Design review of a minibinder against a Sphingomonadales HPt domain-containing protein

The binder covered a largely helical surface of an HPt domain-containing protein from Sphingomonadales, where leucine, methionine and proline side chains lay among glutamines and charged residues. The structures and outcomes described here were all computed, and none was measured.

Target sequence: MNHDRNLFVHAEMLKLLDGLPAELVGQHPLQFLMHLDHVRQKATQYGLAALRDLSCILETALQPALETGGATTIARTYLEAMRATLDCDEMNPAMTEALMANVALRLGGQP

Starting design, a 66-residue minibinder: MSERERISELRREFFAIAAEMIEEGAGPDVLEDLAEVKEQGIKDPDTLRRLLPVLAVIARRSRRRR

Here is the predicted structure of the unmutated complex.
Amino acid sequence: MNHDRNLFVHAEMLKLLDGLPAELVGQHPLQFLMHLDHVRQKATQYGLAALRDLSCILETALQPALETGGATTIARTYLEAMRATLDCDEMNPAMTEALMANVALRLGGQP
Amino acid sequence: MSERERISELRREFFAIAAEMIEEGAGPDVLEDLAEVKEQGIKDPDTLRRLLPVLAVIARRSRRRR
Repeated sequence: MNHDRNLFVHAEMLKLLDGLPAELVGQHPLQFLMHLDHVRQKATQYGLAALRDLSCILETALQPALETGGATTIARTYLEAMRATLDCDEMNPAMTEALMANVALRLGGQP
Repeated sequence: MSERERISELRREFFAIAAEMIEEGAGPDVLEDLAEVKEQGIKDPDTLRRLLPVLAVIARRSRRRR
């Protein structure tokens, strides 16, 4: 991946994540969901597999979390992991699994 | 069931949820977001597959608060 393009892509994704504060999920859940899915689509377009995968997992986790509670905590935890994927020059599957394990530990292993 | 049939079923379910939210008095911001989900769902069926379960929860929460 070209060094200049990588910097440009990461900057765009960080800007998109700035528009997705965890508190939005409680106040405007549909708006949060639409912004989150936009992040997933751009991550897919740019080949950012870890960011895409975390976005998908958060979309799935919101279903029970919005019904039973804890959605803001879950969103904050996943959004922090998503930002962490952009702090690395390259993400590999092992690093992605480590981030996912860290998210699970922080959430108490809750489904 | 074929992928085409699954996509048609997802679209039907989306329109049912959206109609329910509109009937219950969804505000302008919600209507705009639903229109965007519709447009994205036409372009990418994965959008509907991922968002519908969460949309169903959002709609149920709204009913329970009434």

At the start, the binder's second helix lay against target L30, Q31 and M34. Its third helix ran across target P29, L30, L33, Q63 and L66, with salt bridges from binder R50 to target E59 and from binder R60 to target E67. All mutations were in the binder, and each design was made from the running best, initially the starting design.

1. Within the binder, D33→I and L51→E greatly decreased predicted affinity for the target. Binder D33, in the second helix, had rested on target L30 and Q31, and binder L51, in the third, on target L33 and D37. The variant could not be placed reliably. A glutamate facing a leucine and an aspartate was plausibly a poor match, but the effects of the two mutations could not be separated. Neither was kept.

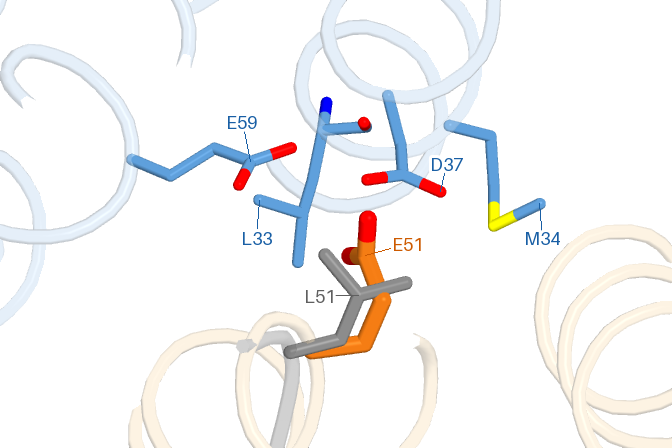
L51→E overlaid on the earlier design's pose, with the old side chain in gray, the new one in orange, and target L33, M34, D37 and E59 in blue. The close-ups each come from a single predicted structure, whose polar contacts are dashed; the discussion ignores those that don't recur across predictions.

2. Predicted binding, given P53→Q, rose sharply. The proline in the third helix had only grazed target Q63, whereas glutamine packed against it. Binder F14 gained contact with target L30, and binder E32 and D33 gained hydrogen bonds to target Q31 and H28 respectively, while binder L34 and R50 gave up some packing. Removing a proline may have regularized the helix and let the whole interface settle. This design became the running best.

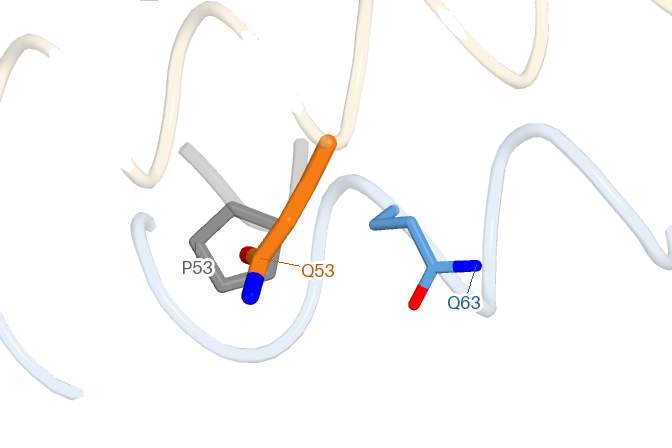
P53→Q beside target Q63.

3. The binder bearing D29→Y, E36→R, I42→L and D44→S was predicted to engage the target less tightly than the running best did. In the second helix, Y29 added contact with target Q27, but R36 lost target M34. In the binder's loop, L42 also left M34, and S44 gave up a salt bridge to target R40. Binder E32 lost its hydrogen bond to target Q31. The losses apparently outweighed the gain, and the set was dropped.

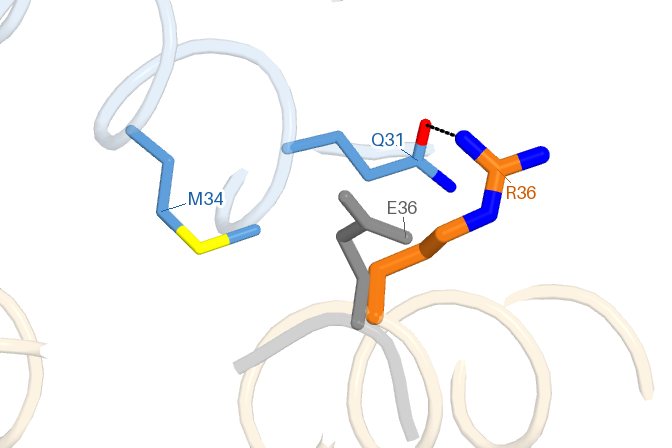
E36→R with target Q31 and M34.

4. The V54→A variant was expected to bind less strongly. Valine in the third helix had lain against target L30 and L66. Alanine lost that packing, and binder R50 and L51 drew away from target L33. New backbone hydrogen bonds to target Q63 did not appear to compensate, suggesting that this position needed nonpolar bulk. Valine was retained.

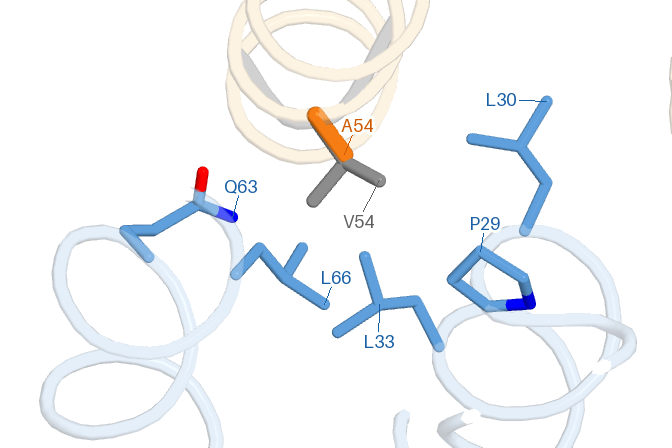
V54→A among target P29, L30, L33, Q63 and L66.

5. Together, F14→R, L51→Y, V54→S and R61→E greatly decreased the binder's computed affinity. Binder F14, in the first helix, had shared target L30 with L51 and V54, while binder R61 had hydrogen-bonded to the backbone of target L66. No dependable complex emerged. Putting charged and polar groups against the target's leucines was a likely cause, though no single mutation could be blamed. All were discarded.

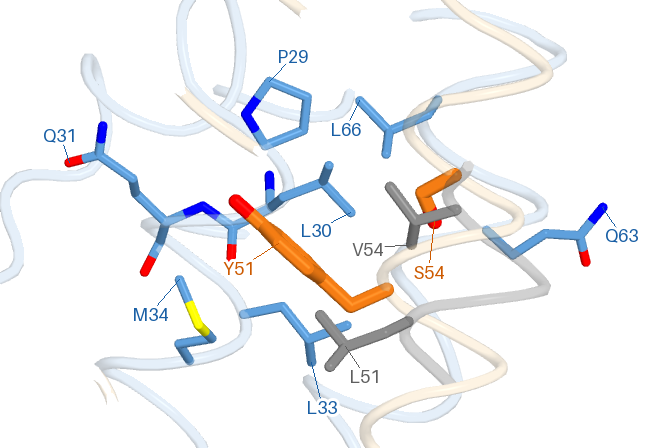
V54→S and L51→Y overlaid on the earlier pose, near target L30, L33, M34 and L66.

6. Modelled binding, given R50→L, stayed about level. Arginine in the third helix had formed a salt bridge with target E59 but also sat near the like charge of target R40. Leucine had neither interaction and lay against target L33, D37 and E59. The lost attraction and the relieved repulsion may have roughly cancelled. The running best was unchanged.

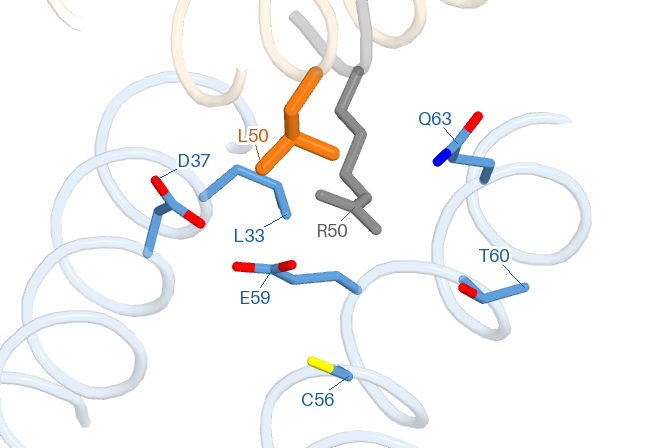
R50→L with nearby target residues including L33, D37 and E59.

7. The binder bearing D33→M and L34→F was predicted to engage the target far less tightly than the running best did. Binder D33 had hydrogen-bonded to target H28, Q31 and the backbone of L30, while binder L34 had only brushed L30. The variant had no trustworthy placement. Lost hydrogen bonds, crowding by phenylalanine, or both could have been responsible, and the pair was dropped.

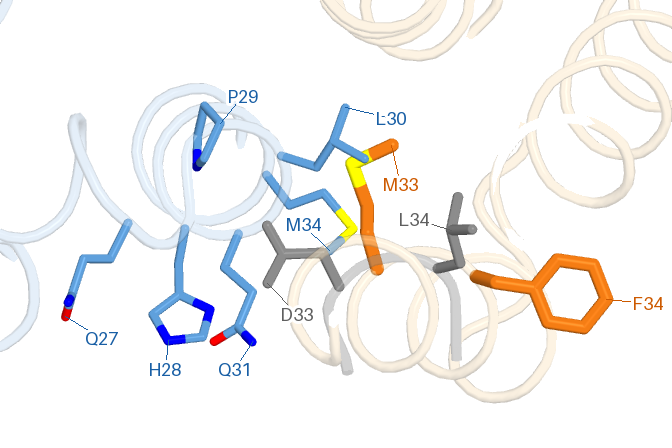
D33→M and L34→F overlaid on the earlier pose, near target H28, L30, Q31 and M34.

8. The variant with L31→V and E36→A was expected to bind about as strongly as the running best. Binder position 31, in the second helix, made no consistent target contact with either side chain. A36 still touched target Q31 but no longer reached M34, which suggested that the glutamate's length and charge were dispensable. This design was not carried forward.

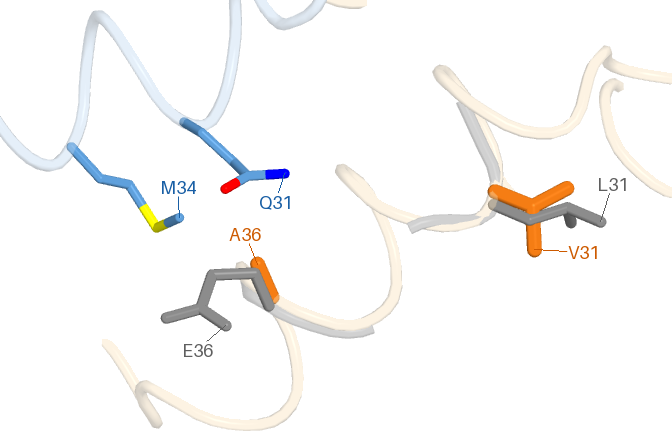
E36→A and L31→V with target Q31 and M34.

9. On its own, D33→M greatly decreased the binder's predicted affinity. No reliable bound arrangement was found, so this mutation was enough to reproduce the result of design 7. Methionine could not stand in for a carboxylate accepting hydrogen bonds from target H28, Q31 and the L30 backbone, and that network probably anchored the second helix. Aspartate stayed.

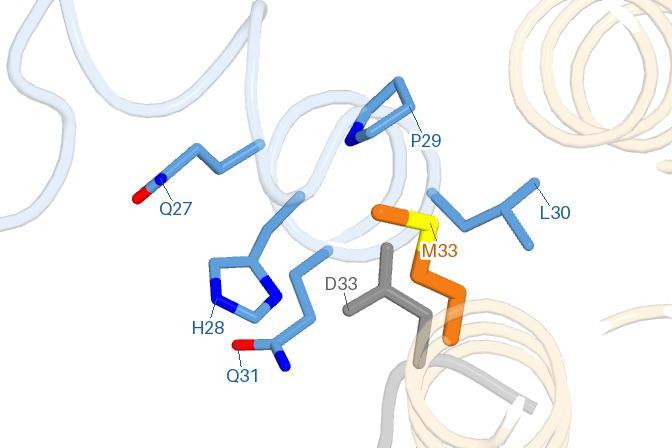
D33→M overlaid on the earlier pose, beside target Q27, H28, P29, L30 and Q31.

10. Computed binding, given D29→F, E32→R, E36→S and V37→Y, dropped steeply. These second-helix positions had covered target H28, Q31 and M34, and the variant's position on the target became uncertain. Reversing the charge of binder E32, a hydrogen-bond partner of target Q31, may have hurt, as may the added aromatic bulk. None was kept.

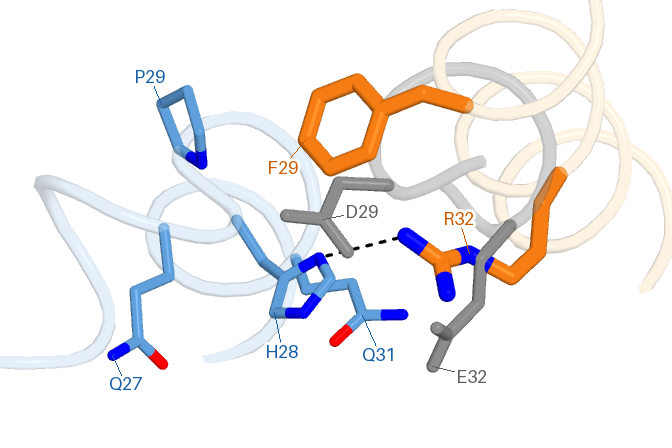
E32→R and D29→F with target Q27, H28, P29 and Q31.

11. The binder bearing D29→T and E32→N was modelled as engaging the target less tightly than the running best did. Both acidic residues had packed against target H28, which their neutral replacements scarcely reached. The shorter N32 lost the hydrogen bond to target Q31, and binder D33 lost its bond to the backbone of target L30. This edge of the site seemed to suit the original carboxylates, which were retained.

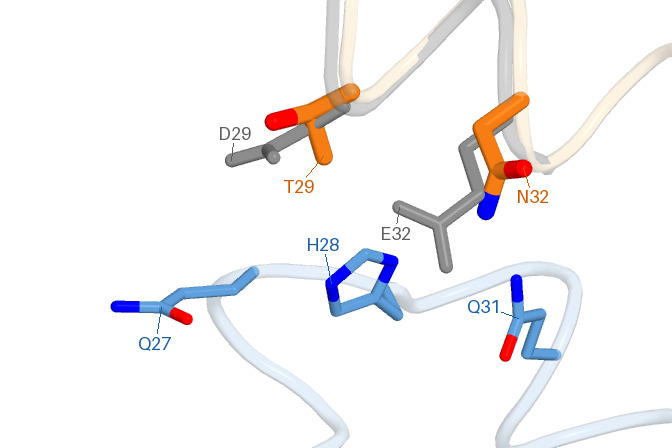
D29→T and E32→N with target Q27, H28 and Q31.

12. The variant with E32→T and L55→P was expected to bind far less strongly. It could not be positioned with confidence. Binder L55 had made only glancing contact with target L30, so proline may have acted by distorting the third helix. Threonine may also have been too short to preserve the bond from binder position 32 to target Q31. Both were discarded.

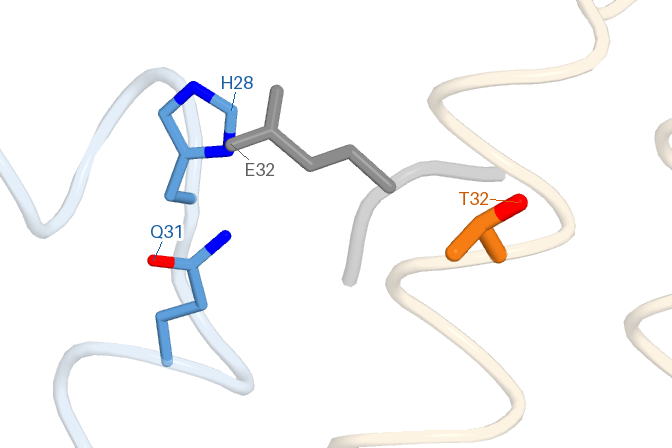
E32→T overlaid on the earlier pose, beside target H28 and Q31.

13. Within the binder's loop, I42→F greatly decreased predicted affinity. Isoleucine had rested on target M34, and with phenylalanine the complex was no longer well defined. The larger, rigid ring may not have fitted there, although no reliable contacts were available to confirm this. Isoleucine stayed.

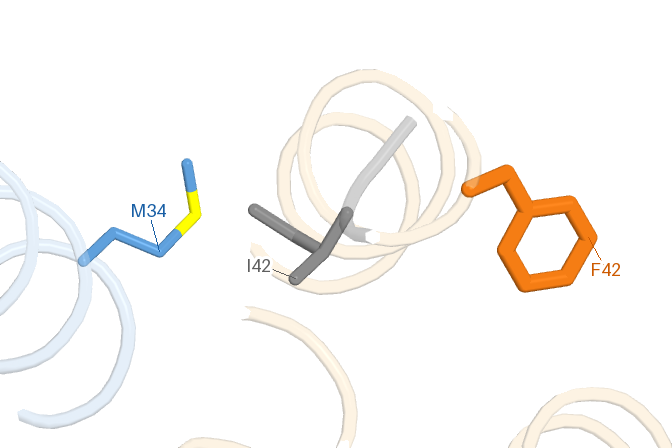
I42→F beside target M34.

14. Predicted binding, given E36→L, I42→V, V57→L and R61→E, dropped. Binder L36 lost target M34, and the smaller V42 only skimmed it. In the third helix, L57 kept target L66 and E67 but lost Q63, and E61 could not donate arginine's hydrogen bond to the backbone of target L66. The bond from binder E32 to target Q31 also disappeared. Several small losses probably added up, and the set was not kept.

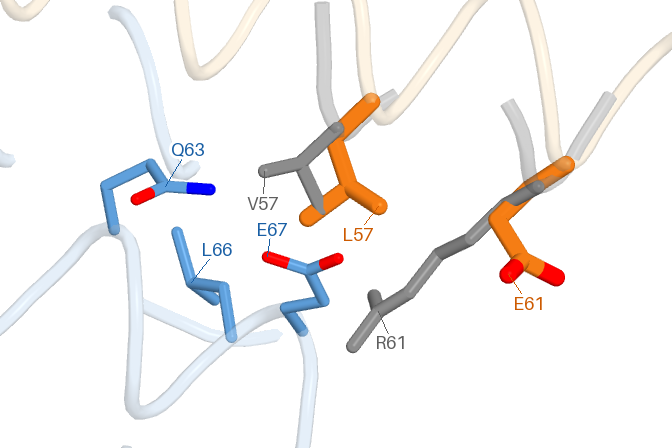
V57→L and R61→E with target Q63, L66 and E67.

15. The binder bearing D33→E, E36→A, Q53→R and R61→P was predicted to engage the target far less tightly than the running best did. Binder E33 kept the bond to the backbone of target L30 but lost those to H28 and Q31, suggesting that length mattered as well as charge. Binder A36 still met target Q31, R53 hardly reached target Q63, and P61 lost target L66 while placing a proline in a helix. The blame could not be apportioned, and all were dropped.

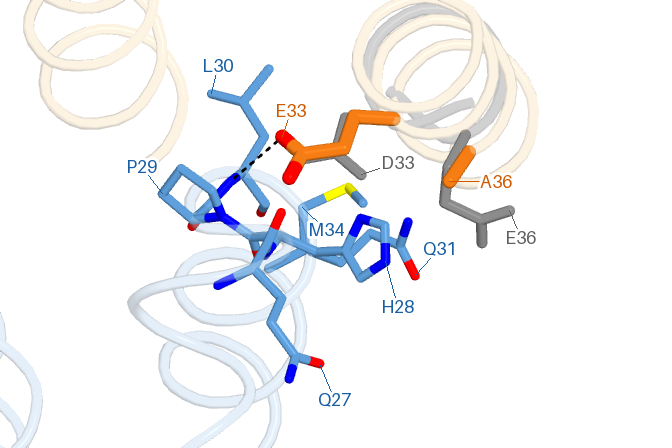
D33→E and E36→A near target H28, P29, L30, Q31 and M34.

16. The variant with F14→Y, L34→R, E36→M and L51→D was expected to bind far less strongly. Binder L51 had sat against target L30, L33 and M34, with binder F14 and, marginally, L34 also at L30. No credible placement remained. Burying new charges against this nonpolar patch was a plausible cause, and the design was set aside.

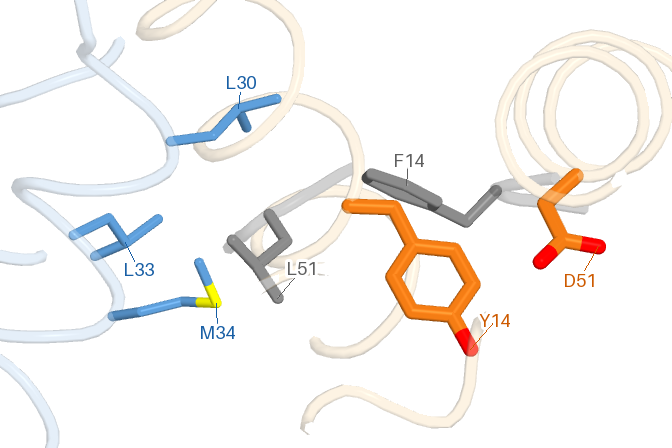
L51→D and F14→Y overlaid on the earlier pose, with target L30, L33 and M34.

17. Together, L34→I, E36→A, D46→R and R50→L increased the binder's predicted affinity. In the third helix, D46 had made no lasting target contact, whereas R46 formed salt bridges with target D37 and E59, despite lying near target R40. Binder L50 packed against target L33 and E59, A36 touched target Q31, and I34 made no regular contact. Since E36→A and R50→L had appeared in level designs, the new salt bridges were the likeliest explanation, although D46→R was never tested alone. All four mutations entered the running best.

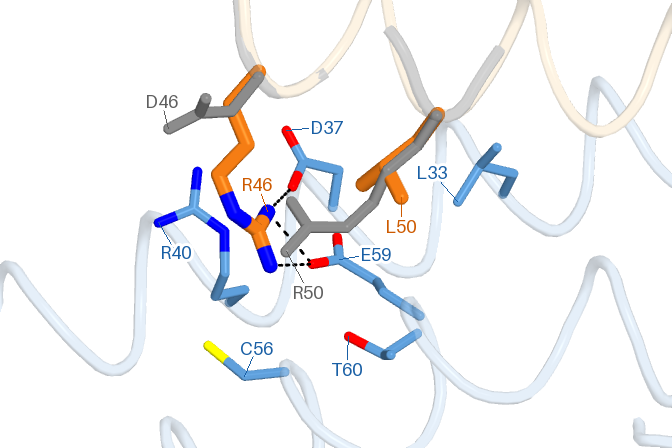
R50→L and D46→R near target L33, D37, R40 and E59.

18. Modelled binding, given T47→L and V54→I, rose. In the third helix, L47 exchanged a hydrogen bond to target D37 for packing on target L33, while still touching D37. Binder I54 kept valine's contacts with target L30, L33 and L66 and extended to P29 and L62. Fuller nonpolar packing from the pair apparently outweighed the loss of that hydrogen bond and of the salt bridge from binder D44 to target R40. Both were carried forward.

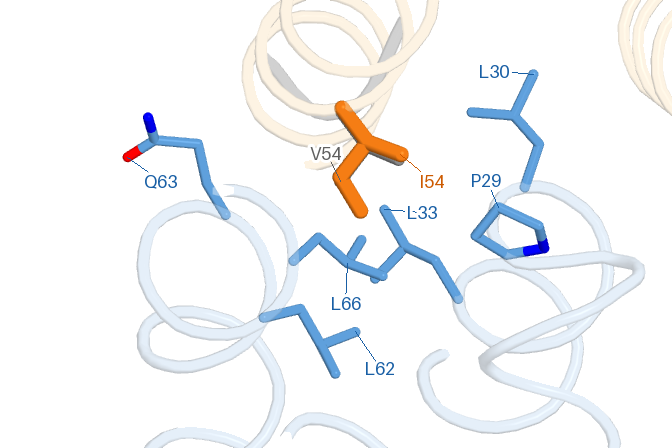
V54→I among target P29, L30, L33, L62, Q63 and L66.

19. The binder bearing D29→N, A36→V, V37→L and V57→F was predicted to engage the target far less tightly than the running best did. Binder N29 gained a hydrogen bond to the backbone of target Q27, V36 reached target M34, and L37 kept valine's partners. However, binder F57 lost target Q63 and L66, D33 lost its bond to the backbone of target L30, and F14 and L47 left target L30 and L33 respectively. The larger side chains may have shifted the binder out of register. None was kept.

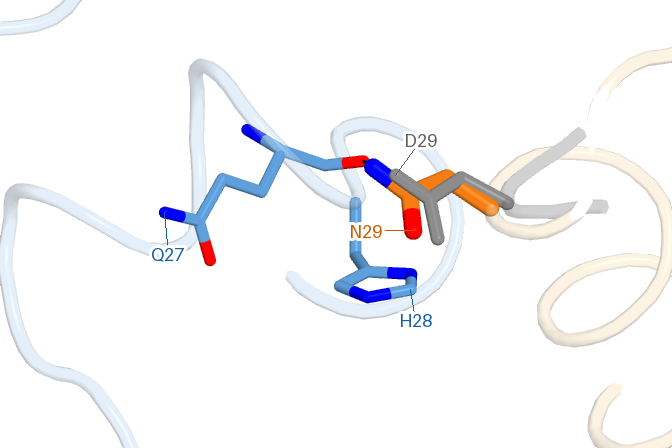
D29→N beside target Q27 and H28.

The best overall was design 18, which carried L34→I, E36→A, D46→R, T47→L, R50→L, P53→Q and V54→I. Its modelled interface was confident, and its predicted binding was far better than that of the starting design.

Final sequence: MSERERISELRREFFAIAAEMIEEGAGPDVLEDIAAVKEQGIKDPRLLRLLLQILAVIARRSRRRR

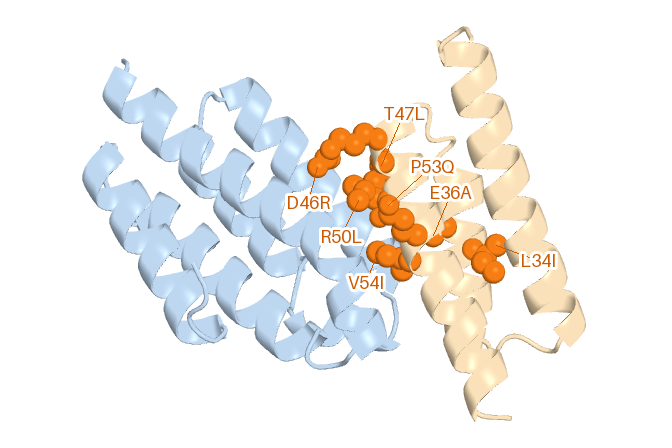
The whole final complex, with the target in pale blue, the binder in pale orange, and side chains that differ from the start as orange spheres.

The predictions favored a binder that covered target P29, L30, L33, L62 and L66 with aliphatic side chains from its third helix: leucines at 47, 50 and 51, isoleucines at 54 and 58, and valine at 57. Binder V37 and I42 covered target M34. At the polar edge, they favored aspartate at binder position 33, hydrogen-bonded to target H28, Q31 and the L30 backbone, with binder E32 alongside. They strongly preferred glutamine to proline at binder position 53, and appeared to favor arginine at 46, facing target D37 and E59. Alanine sufficed at binder position 36. The clearest things to avoid in the binder were replacing D33, shrinking position 54 and putting phenylalanine at 42. On the weaker evidence of combined mutations, the predictions also disfavored charged or polar side chains at 51, larger ones at 37 and 57, and new prolines in the third helix.